Target, a putative chaperone protein from Hyphomicrobium (possibly a single domain of it): MILLAFDTCFDGCSVCVAEQQGDRLRVLSSAMERFETGHAARLVPMIGEAVQQAGIDFNVIGHIAVTTGPGTFTGTRIGIAAARAIALATDARTTGISSLAVMAEVARREIDARTLAVVVDARRGEVYAQLFDAEHGAESASPPQLLSVADAAELGGSHPVVFVGSAAEQIAATATEHGRDARAALPDLLPDAVALAHVAVGVAPSDAPLLPFYLRPPDARPQEGKTIARV

Starting design, an 84-residue minibinder: DEEEEEEKKAKKAIKKVKESEGENKNVEYIYVILKYAFVGLKLEVEELEDDDDDDDDDDDDDDDLEELKEEVKKLEEVILKIYQ

Backbone model:
Amino acid sequence: MILLAFDTCFDGCSVCVAEQQGDRLRVLSSAMERFETGHAARLVPMIGEAVQQAGIDFNVIGHIAVTTGPGTFTGTRIGIAAARAIALATDARTTGISSLAVMAEVARREIDARTLAVVVDARRGEVYAQLFDAEHGAESASPPQLLSVADAAELGGSHPVVFVGSAAEQIAATATEHGRDARAALPDLLPDAVALAHVAVGVAPSDAPLLPFYLRPPDARPQEGKTIARV
Amino acid sequence: DEEEEEEKKAKKAIKKVKESEGENKNVEYIYVILKYAFVGLKLEVEELEDDDDDDDDDDDDDDDLEELKEEVKKLEEVILKIYQ
């Protein structure tokens, strides 16, 4: 079965086309590009290029894996919109995966730590955070959370902890000031579509609609100044 | 409703691509995919703009919706390029 996996939740875009046989995965093609904006202009062309390099037709894709958040407001939606559109075009089934769980899977390939915490800058003095047990890989010791710097620095209790992600240096410094055995690694860590594909082979596809996973409610803006006063 | 109507249009376009014998079927699939993704995002922008209960938000909130609008516009530009 052909699996298409992709991520747009943070500062990049990643795509993987793989052959799935039970719990085994063979990567046929993959690509990753780092950038802060322009996800819509890059994602679907990148998918098309990956499918072409894999030597397959779109219509043989049977499974789509996408990160559903947490992430940027815009990046998360672009990925989900593309996944929904591809599912419609291919009749493939979909799997939504936490972006933090995918980042933890990437980190496990480089870091040998019992306690791993993914911490990503979420603006406004907050971070997206999730604690992971080394033994379980993508499974977590806690649910994903939106935390202050101070609360994120307490993740893992009294245990030694390695923080990874864009907020890792800040959170580890705060934790060290509080007397913890803490260190930072992988400050440029992003979700990786190959890691996403590996996580997804362990998860059954769902008929449930793909929805963004919000730790911070979606924003809406007033149309003042651009709206004629209505009677 | 409006999403259901656009979904029907997308399925009809996909059926035409499946029936075609063109050498660039993957390009045609990409075109249908981009069009339907654009519709989904555009409807989401319209829904967020119609929420009159939200008053003045901080700058981060305004930036999110404007960023989504810009990405929808960029997606439309990609669609036009492929159409060439």
């Amino acid at each position: 079965m052909i699996l298409l996996a992709f991520d747009t939740c943070f500062d990049g875009c990643s795509v993987c086309v793989a052959e799935q046989q039970g719990d085994r995965l063979r990567v046929l093609s993959s690509a990753m590009e780092r950038f802060e904006t322009g996800h819509a202009a890059r994602l679907v062309p990148m998918i098309g290029e990956a499918v072409q390099q894999a030597g397959i037709d779109f219509n043989v894709i049977g499974h789509i894996a996408v990160t559903t958040g947490p992430g940027t407001f815009t990046g998360t939606r672009i990925g989900i919109a593309a996944a929904r559109a591809i599912a419609l075009a291919t009749d493939a089934r979909t799997t939504g995966i936490s972006s933090l769980a995918v980042m933890a899977e990437v980190a496990r390939r480089e870091i040998d730590a019992r306690t791993l915490a993914v911490v990503v800058d979420a603006r406004r003095g907050e971070v997206y955070a999730q604690l992971f047990d080394a033994e379980h890989g993508a499974e977590s010791a806690s649910p994903p959370q939106l935390l202050s710097v101070a609360d994120a620095a307490e993740l893992g209790g009294s245990h030694p902890v390695v923080f990874v992600g864009s907020a890792a240096e800040q959170i580890a410094a705060t934790a060290t000031e509080h007397g913890r055995d803490a260190r930072a690694a992988l400050p440029d860590l992003l979700p990786d579509a190959v890691a996403l594909a590996h996580v997804a082979v362990g998860v059954a596809p769902s008929d449930a609609p793909l929805l963004p996973f919000y730790l911070r409610p979606p924003d809406a803006r007033p149309q003042e100044g651009k709206t004629i006063a209505r009677v | 409703d409006e999403e259901e109507e656009e979904e029907k249009k997308a399925k009809k376009a996909i059926k035409k691509v499946k029936e075609s014998e063109g050498e660039n079927k993957n390009v045609e699939y990409i075109y249908v995919i981009l069009k339907y993704a654009f519709v989904g995002l555009k409807l989401e922008v319209e829904e967020l703009e119609d929420d009159d209960d939200d008053d003045d938000d901080d700058d981060d909130d305004d930036d999110d919706l404007e960023e989504l609008k810009e990405e929808v516009k960029k997606l439309e530009e990609v669609i036009l390029k492929i159409y060439q």

The site is a largely helical face of the target. Val44, Phe58, Ile86, Leu88 and Ala89 form a nonpolar patch, which runs past Ala81 and Ile78 toward Arg77 and Phe73. The binder lays its second helix along this face, while its first helix covers target Leu88 and its third reaches target Phe73 and the backbone around His39. An aspartate-rich stretch links the second and third helices.

All structures and binding outcomes here are computed, not measured. Each mutant is compared with the working design, the best one up to that point.

## Mutant 1: D64T

Binder Asp64, in the third helix, rests against target Phe73 and forms a salt bridge with target Arg123. D64T is predicted to be affinity-reducing and is set aside. Threonine still touches Phe73, but the salt bridge goes, as does the packing of binder Asp60 on target Arg124. Removing a negative charge near these arginines probably accounts for the cost.

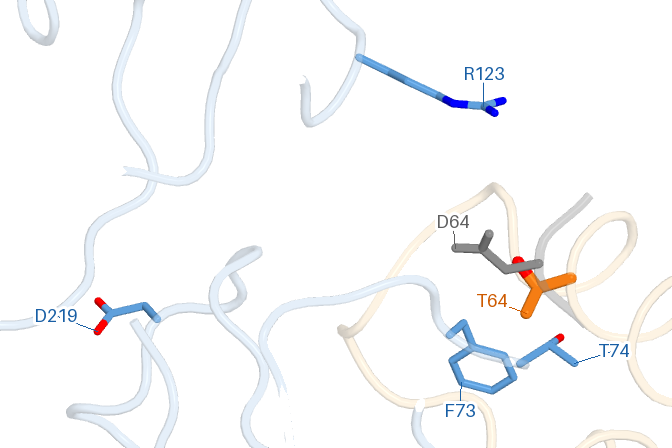
D64T near target Phe73 and Arg123, with the old side chain in gray, the new one in orange and target residues in blue. The close-ups each come from a single predicted structure, whose polar contacts are dashed; the description keeps to bonds found in a majority of the models.

## Mutant 2: L41K

Binder Leu41, midway along the second helix, nestles against target Arg77, Ile78 and Ala81. With L41K, the modelled interaction is severely undermined. No reliable binding pose emerges, so there are no new contacts to read. Lysine would put a positive charge on nonpolar surface beside an arginine, a plausible source of trouble.

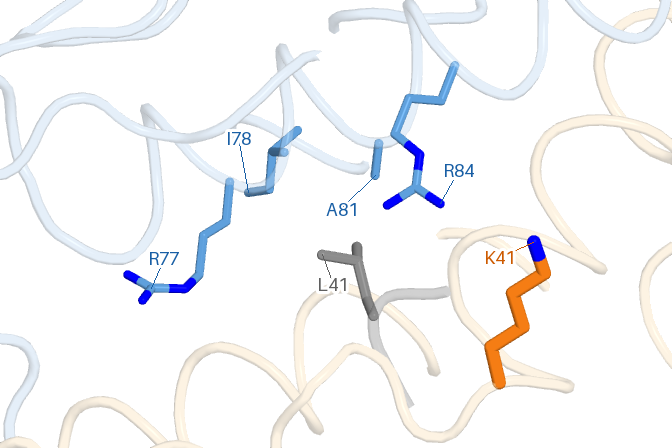
L41K laid onto the earlier design's pose, beside target Arg77, Ile78 and Ala81.

## Mutant 3: D60Y

Binder Asp60, early in the third helix, lies against target Arg124 and pairs with its charge. Carrying D60Y, the binder is predicted to bind better, and this becomes the working design.

Tyrosine leaves the arginine and settles on target Phe73. Elsewhere, binder Ile30 gains contact with target Val44, and binder Asp58 comes close to the like-charged target Asp219. Two aromatic rings can shield each other from water, which may be worth more than an exposed salt bridge.

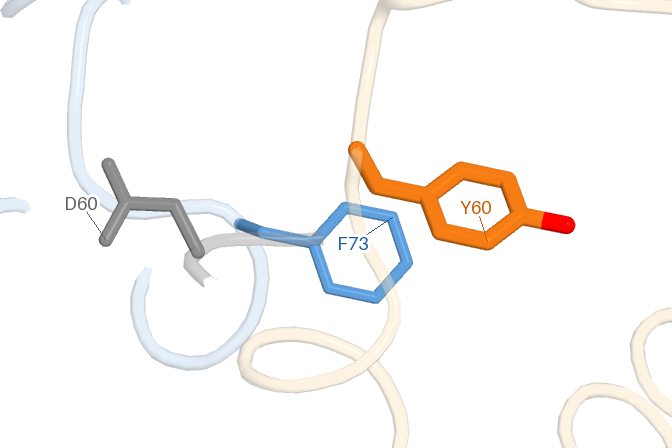
D60Y beside target Phe73, with the old binder laid onto the new pose.

## Mutant 4: L48Y

Binder Leu48, late in the second helix, also touches target Phe73. Here L48Y sharply lowers predicted binding, so leucine stays. Tyrosine keeps the Phe73 contact, but the interface shifts. The third helix gains contacts with target Thr74 and binder Ile14 meets target Leu88, while binder Tyr29 and Ile30 lose target Ala89 and Val44, respectively. The larger ring may fit only by unsettling the far end of the helix.

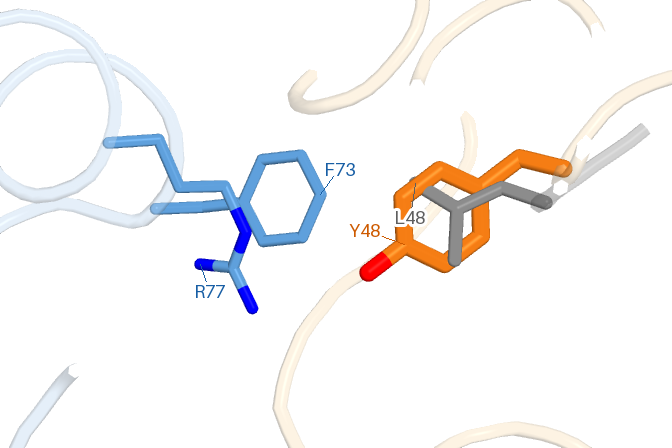
L48Y with target Phe73 and Arg77.

## Mutant 5: E44Y

Binder Glu44, in the second helix, lies along target Arg77 and forms a salt bridge with it. The prediction classes E44Y as strongly affinity-reducing. Tyrosine still leans on Arg77 and hydrogen-bonds to it, but a neutral hydroxyl is probably a poor substitute for an opposite charge. Binder Leu41 also slips off target Ile78, and binder Ile30 off target Val44.

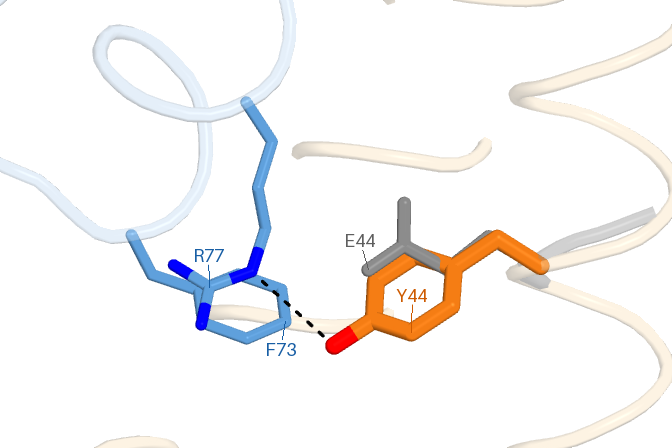
E44Y with target Arg77 and Phe73.

## Mutant 6: E7M

Binder Glu7, in the first helix, sits against target Leu88. Due to E7M, the computed interaction is weakened. Methionine might seem a natural partner for leucine, yet it only grazes Leu88, and binder Ile33 loses contact with target Ala85. Glutamate's carbon stem may simply lie better here, with its charged tip left in water.

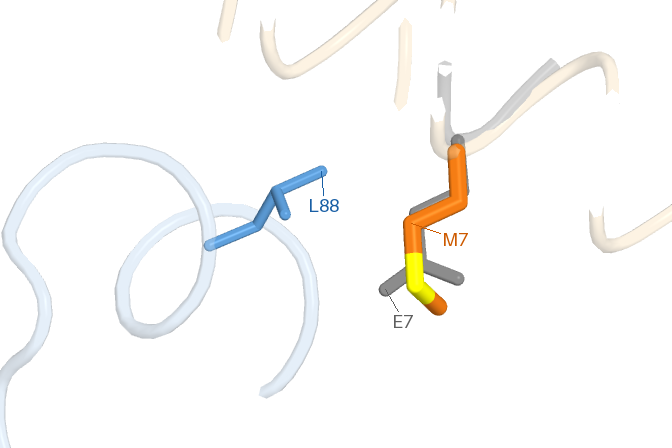
E7M beside target Leu88.

## Mutant 7: D57S

Binder Asp57, in the acidic loop, just brushes target Asp219. Carrying D57S, the binder is expected to bind much like the working design, and the change is not kept. Serine makes no lasting contact with the target. Separating two negative charges could help in principle, but this encounter seems too marginal to matter.

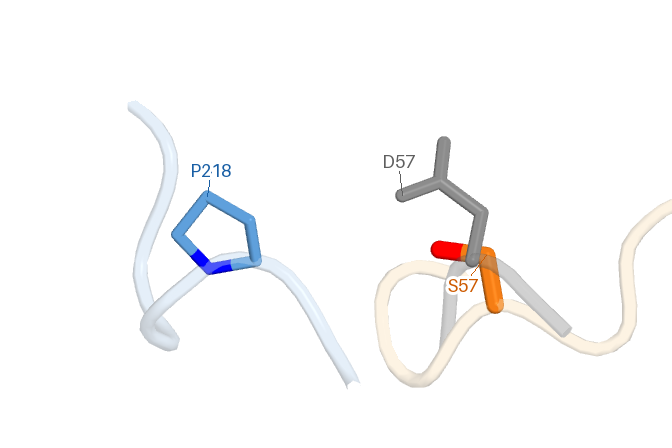
D57S near target Pro218.

## Mutant 8: Y29H

Binder Tyr29, early in the second helix, covers target Phe58 and Ala89. Here Y29H lowers predicted binding by a wide margin. Histidine holds on to Phe58 but touches target Asn59 in place of Ala89, and binder Glu71 loses its packing on target Ala40. The smaller, more polar ring likely covers this nonpolar patch less well.

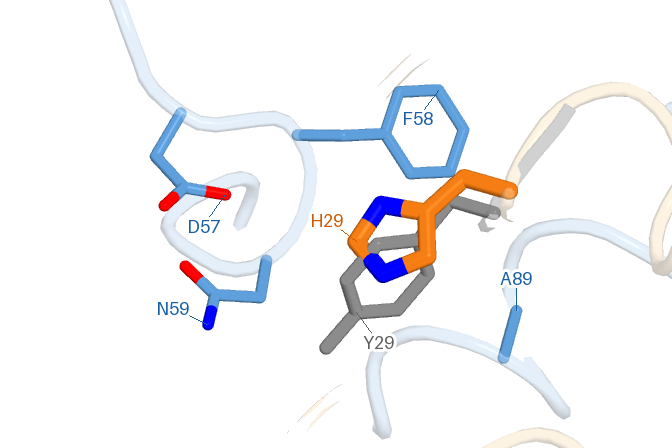
Y29H among target Asp57, Phe58, Asn59 and Ala89.

## Mutant 9: L41P

This mutant returns to binder Leu41 and its seat on target Arg77, Ile78 and Ala81. L41P is computed to be strongly affinity-reducing, and again no trustworthy pose is found. Proline lacks the backbone hydrogen that a helix needs and may kink it. Like lysine, it also gives up leucine's branched, greasy end, which could be the common cause.

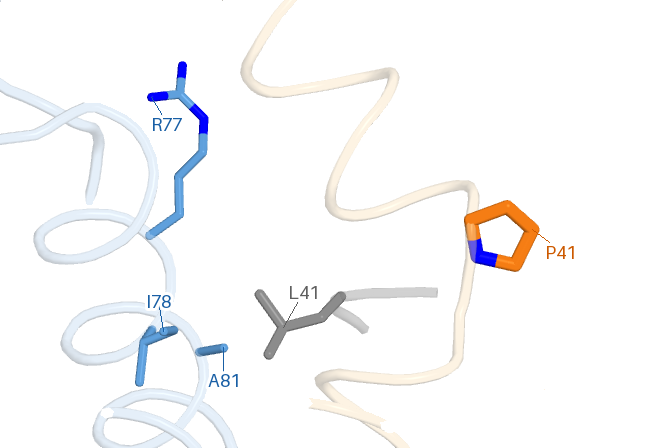
L41P laid onto the earlier design's pose, beside target Arg77, Ile78 and Ala81.

## Mutant 10: E7G

Binder Glu7, the first-helix neighbor of target Leu88, now loses its side chain altogether. With E7G, the predicted interaction is undermined. Glycine has no steady contact with the target, and binder Ile33 again parts from target Ala85. Glycine can loosen a helix, but since methionine also does worse, the lost contact with Leu88 is the likelier shared explanation.

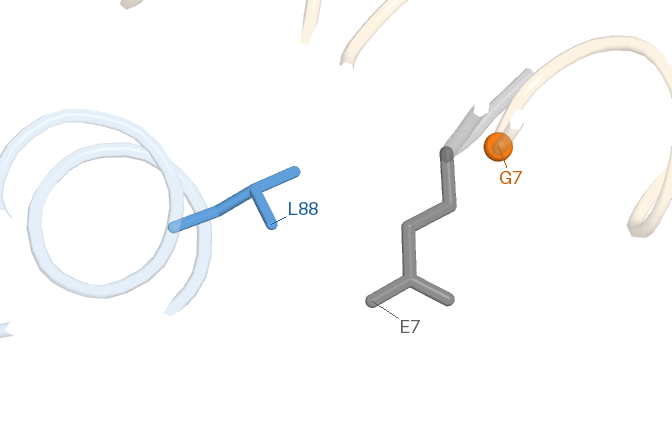
E7G beside target Leu88.

## Mutant 11: A37T

Binder Ala37, in the second helix, only skims target Ala81, Ala82 and Ala85. Carrying A37T, the binder is predicted to bind better, so the change joins D60Y in the working design.

Threonine sits snugly on Ala81 and Ala82. Alanines leave a shallow surface, and a slightly larger side chain probably fills the space above them. The gain comes even though binder Ile33 and Tyr36 lose target Ala85, and Tyr36 also loses target Leu88.

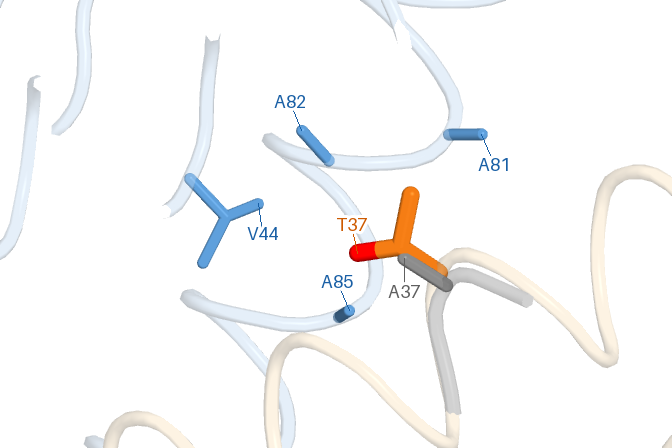
A37T with target Val44, Ala81, Ala82 and Ala85.

## Mutant 12: D52L

Binder Asp52 lies in the loop, with no regular partner on the target. Here D52L keeps predicted binding about steady and is not carried forward. Leucine finds no partner either, and a hydrophobic side chain presumably adds little without a surface to cover.

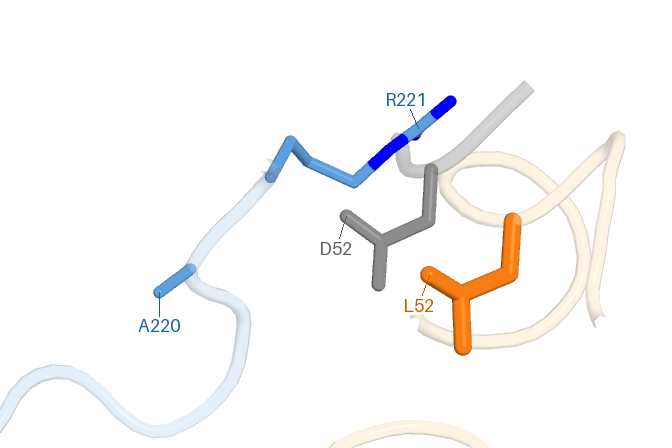
D52L near target Ala220 and Arg221.

## Mutant 13: D63E

Binder Asp63 belongs to the third helix and makes no sustained target contact. D63E comes out as affinity-neutral in the prediction, so aspartate remains. Glutamate keeps the charge and adds one carbon of reach, apparently too little to engage the target.

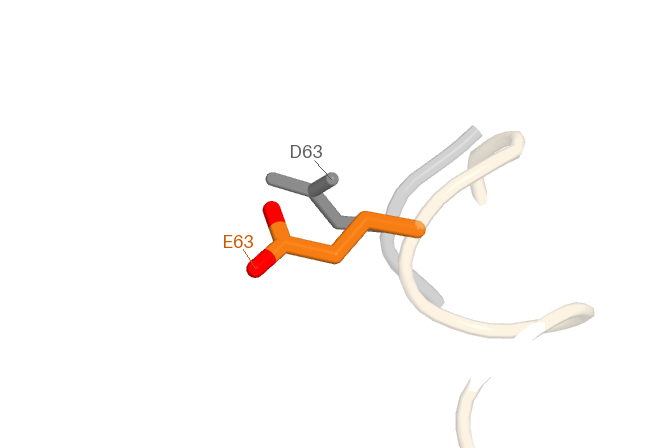
D63E, with no target residue close enough to be drawn.

## Mutant 14: L68E

Binder Leu68, in the third helix, presses on target Phe73 and shares a backbone hydrogen bond with target Thr74. Due to L68E, the modelled interaction is weakened.

Glutamate touches Thr74 and gains a salt bridge with target Arg77, but gives up Phe73 and the hydrogen bond. Binder Tyr36 and Glu71 regain some packing, while binder Asn26 loses target Asp57. The new charge pair probably cannot repay the loss of nonpolar cover on Phe73.

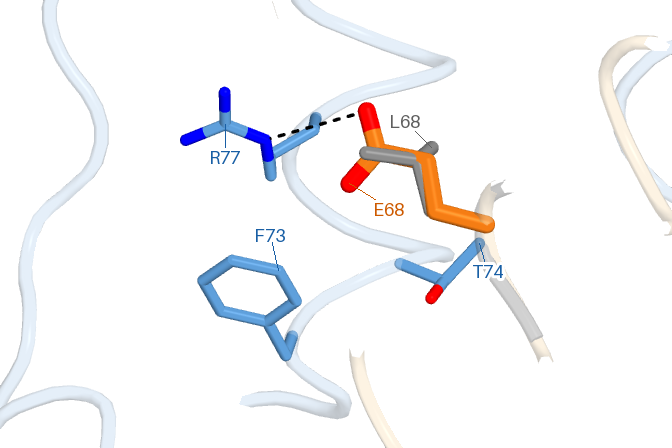
L68E with target Phe73, Thr74 and Arg77.

## Mutant 15: D61E

Binder Asp61, early in the third helix, has no persistent contact with the target. Carrying D61E, the binder is predicted to bind about as well as the working design, which stays as it is. Target arginines lie nearby, but the longer side chain forms no stable pair with them.

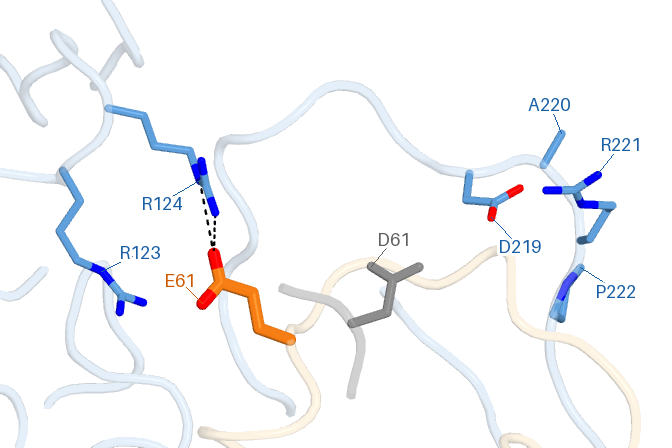
D61E near target Arg123, Arg124, Asp219 and Arg221.

## Mutant 16: D53E

Binder Asp53 is another loop residue without a steady hold on the target. Here D53E leaves computed binding essentially level, and it is not kept. Glutamate also stays clear of the target, so the swap likely trades one water-facing acid for another.

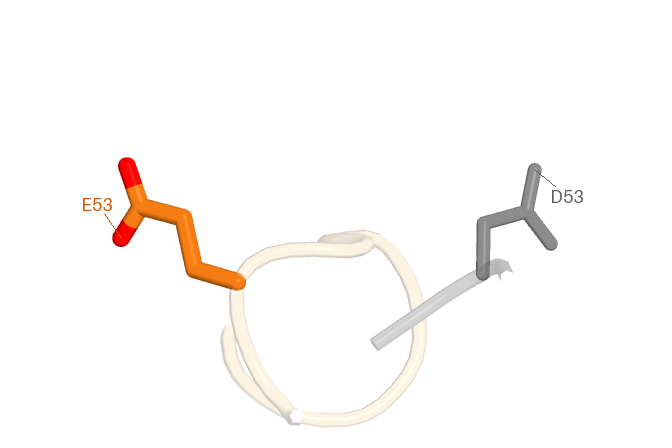
D53E with the old binder laid onto the new pose and no target residue close enough to be drawn.

## What this target wants

The best design overall carries A37T/D60Y: DEEEEEEKKAKKAIKKVKESEGENKNVEYIYVILKYTFVGLKLEVEELEDDDDDDDDDDYDDDDLEELKEEVKKLEEVILKIYQ

It is predicted to bind far better than the starting design, with a confidently modelled interface. Tyr60's contact with target Phe73 is not a steady feature of this final model, so the explanation for that gain remains tentative.

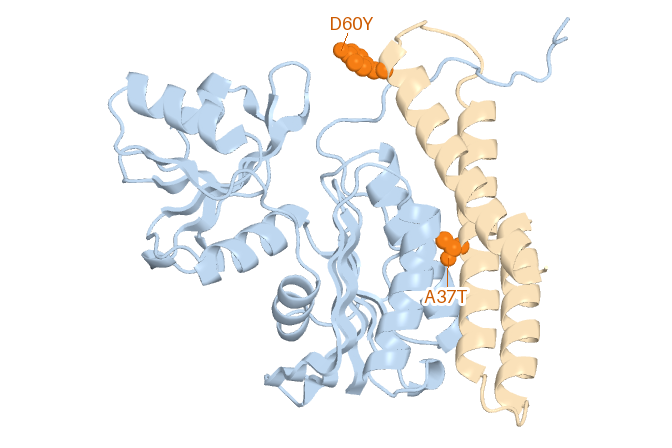
The final complex, with the target in pale blue, the binder in pale orange and the side chains that differ from the start as orange spheres.

The predictions favor a closely fitted, mostly nonpolar second helix. Binder position 29 prefers tyrosine to histidine over target Phe58 and Ala89. Position 37 benefits from threonine against target Ala81 and Ala82, and position 41 needs its leucine on target Ile78 and Ala81. Around target Phe73, the models favor leucine at binder positions 48 and 68, and tyrosine over aspartate at 60.

Acidic side chains are favored at binder position 44, opposite target Arg77, at 64, near target Phe73 and Arg123, and at 7, where glutamate rests on target Leu88. Several untested binder residues also carry the modelled interface. Ile30, Ile33 and Leu34 cover target Val44, Lys18 pairs with target Asp91, and Asn26 and Glu71 hydrogen-bond to the target's backbone.

The predictions argue against lysine or proline at binder position 41, tyrosine at 44 or 48, and trading the packing at 68 for a salt bridge. The changes tried at 52, 53, 57, 61 and 63, which have little or no contact with the target, make no clear difference to predicted binding.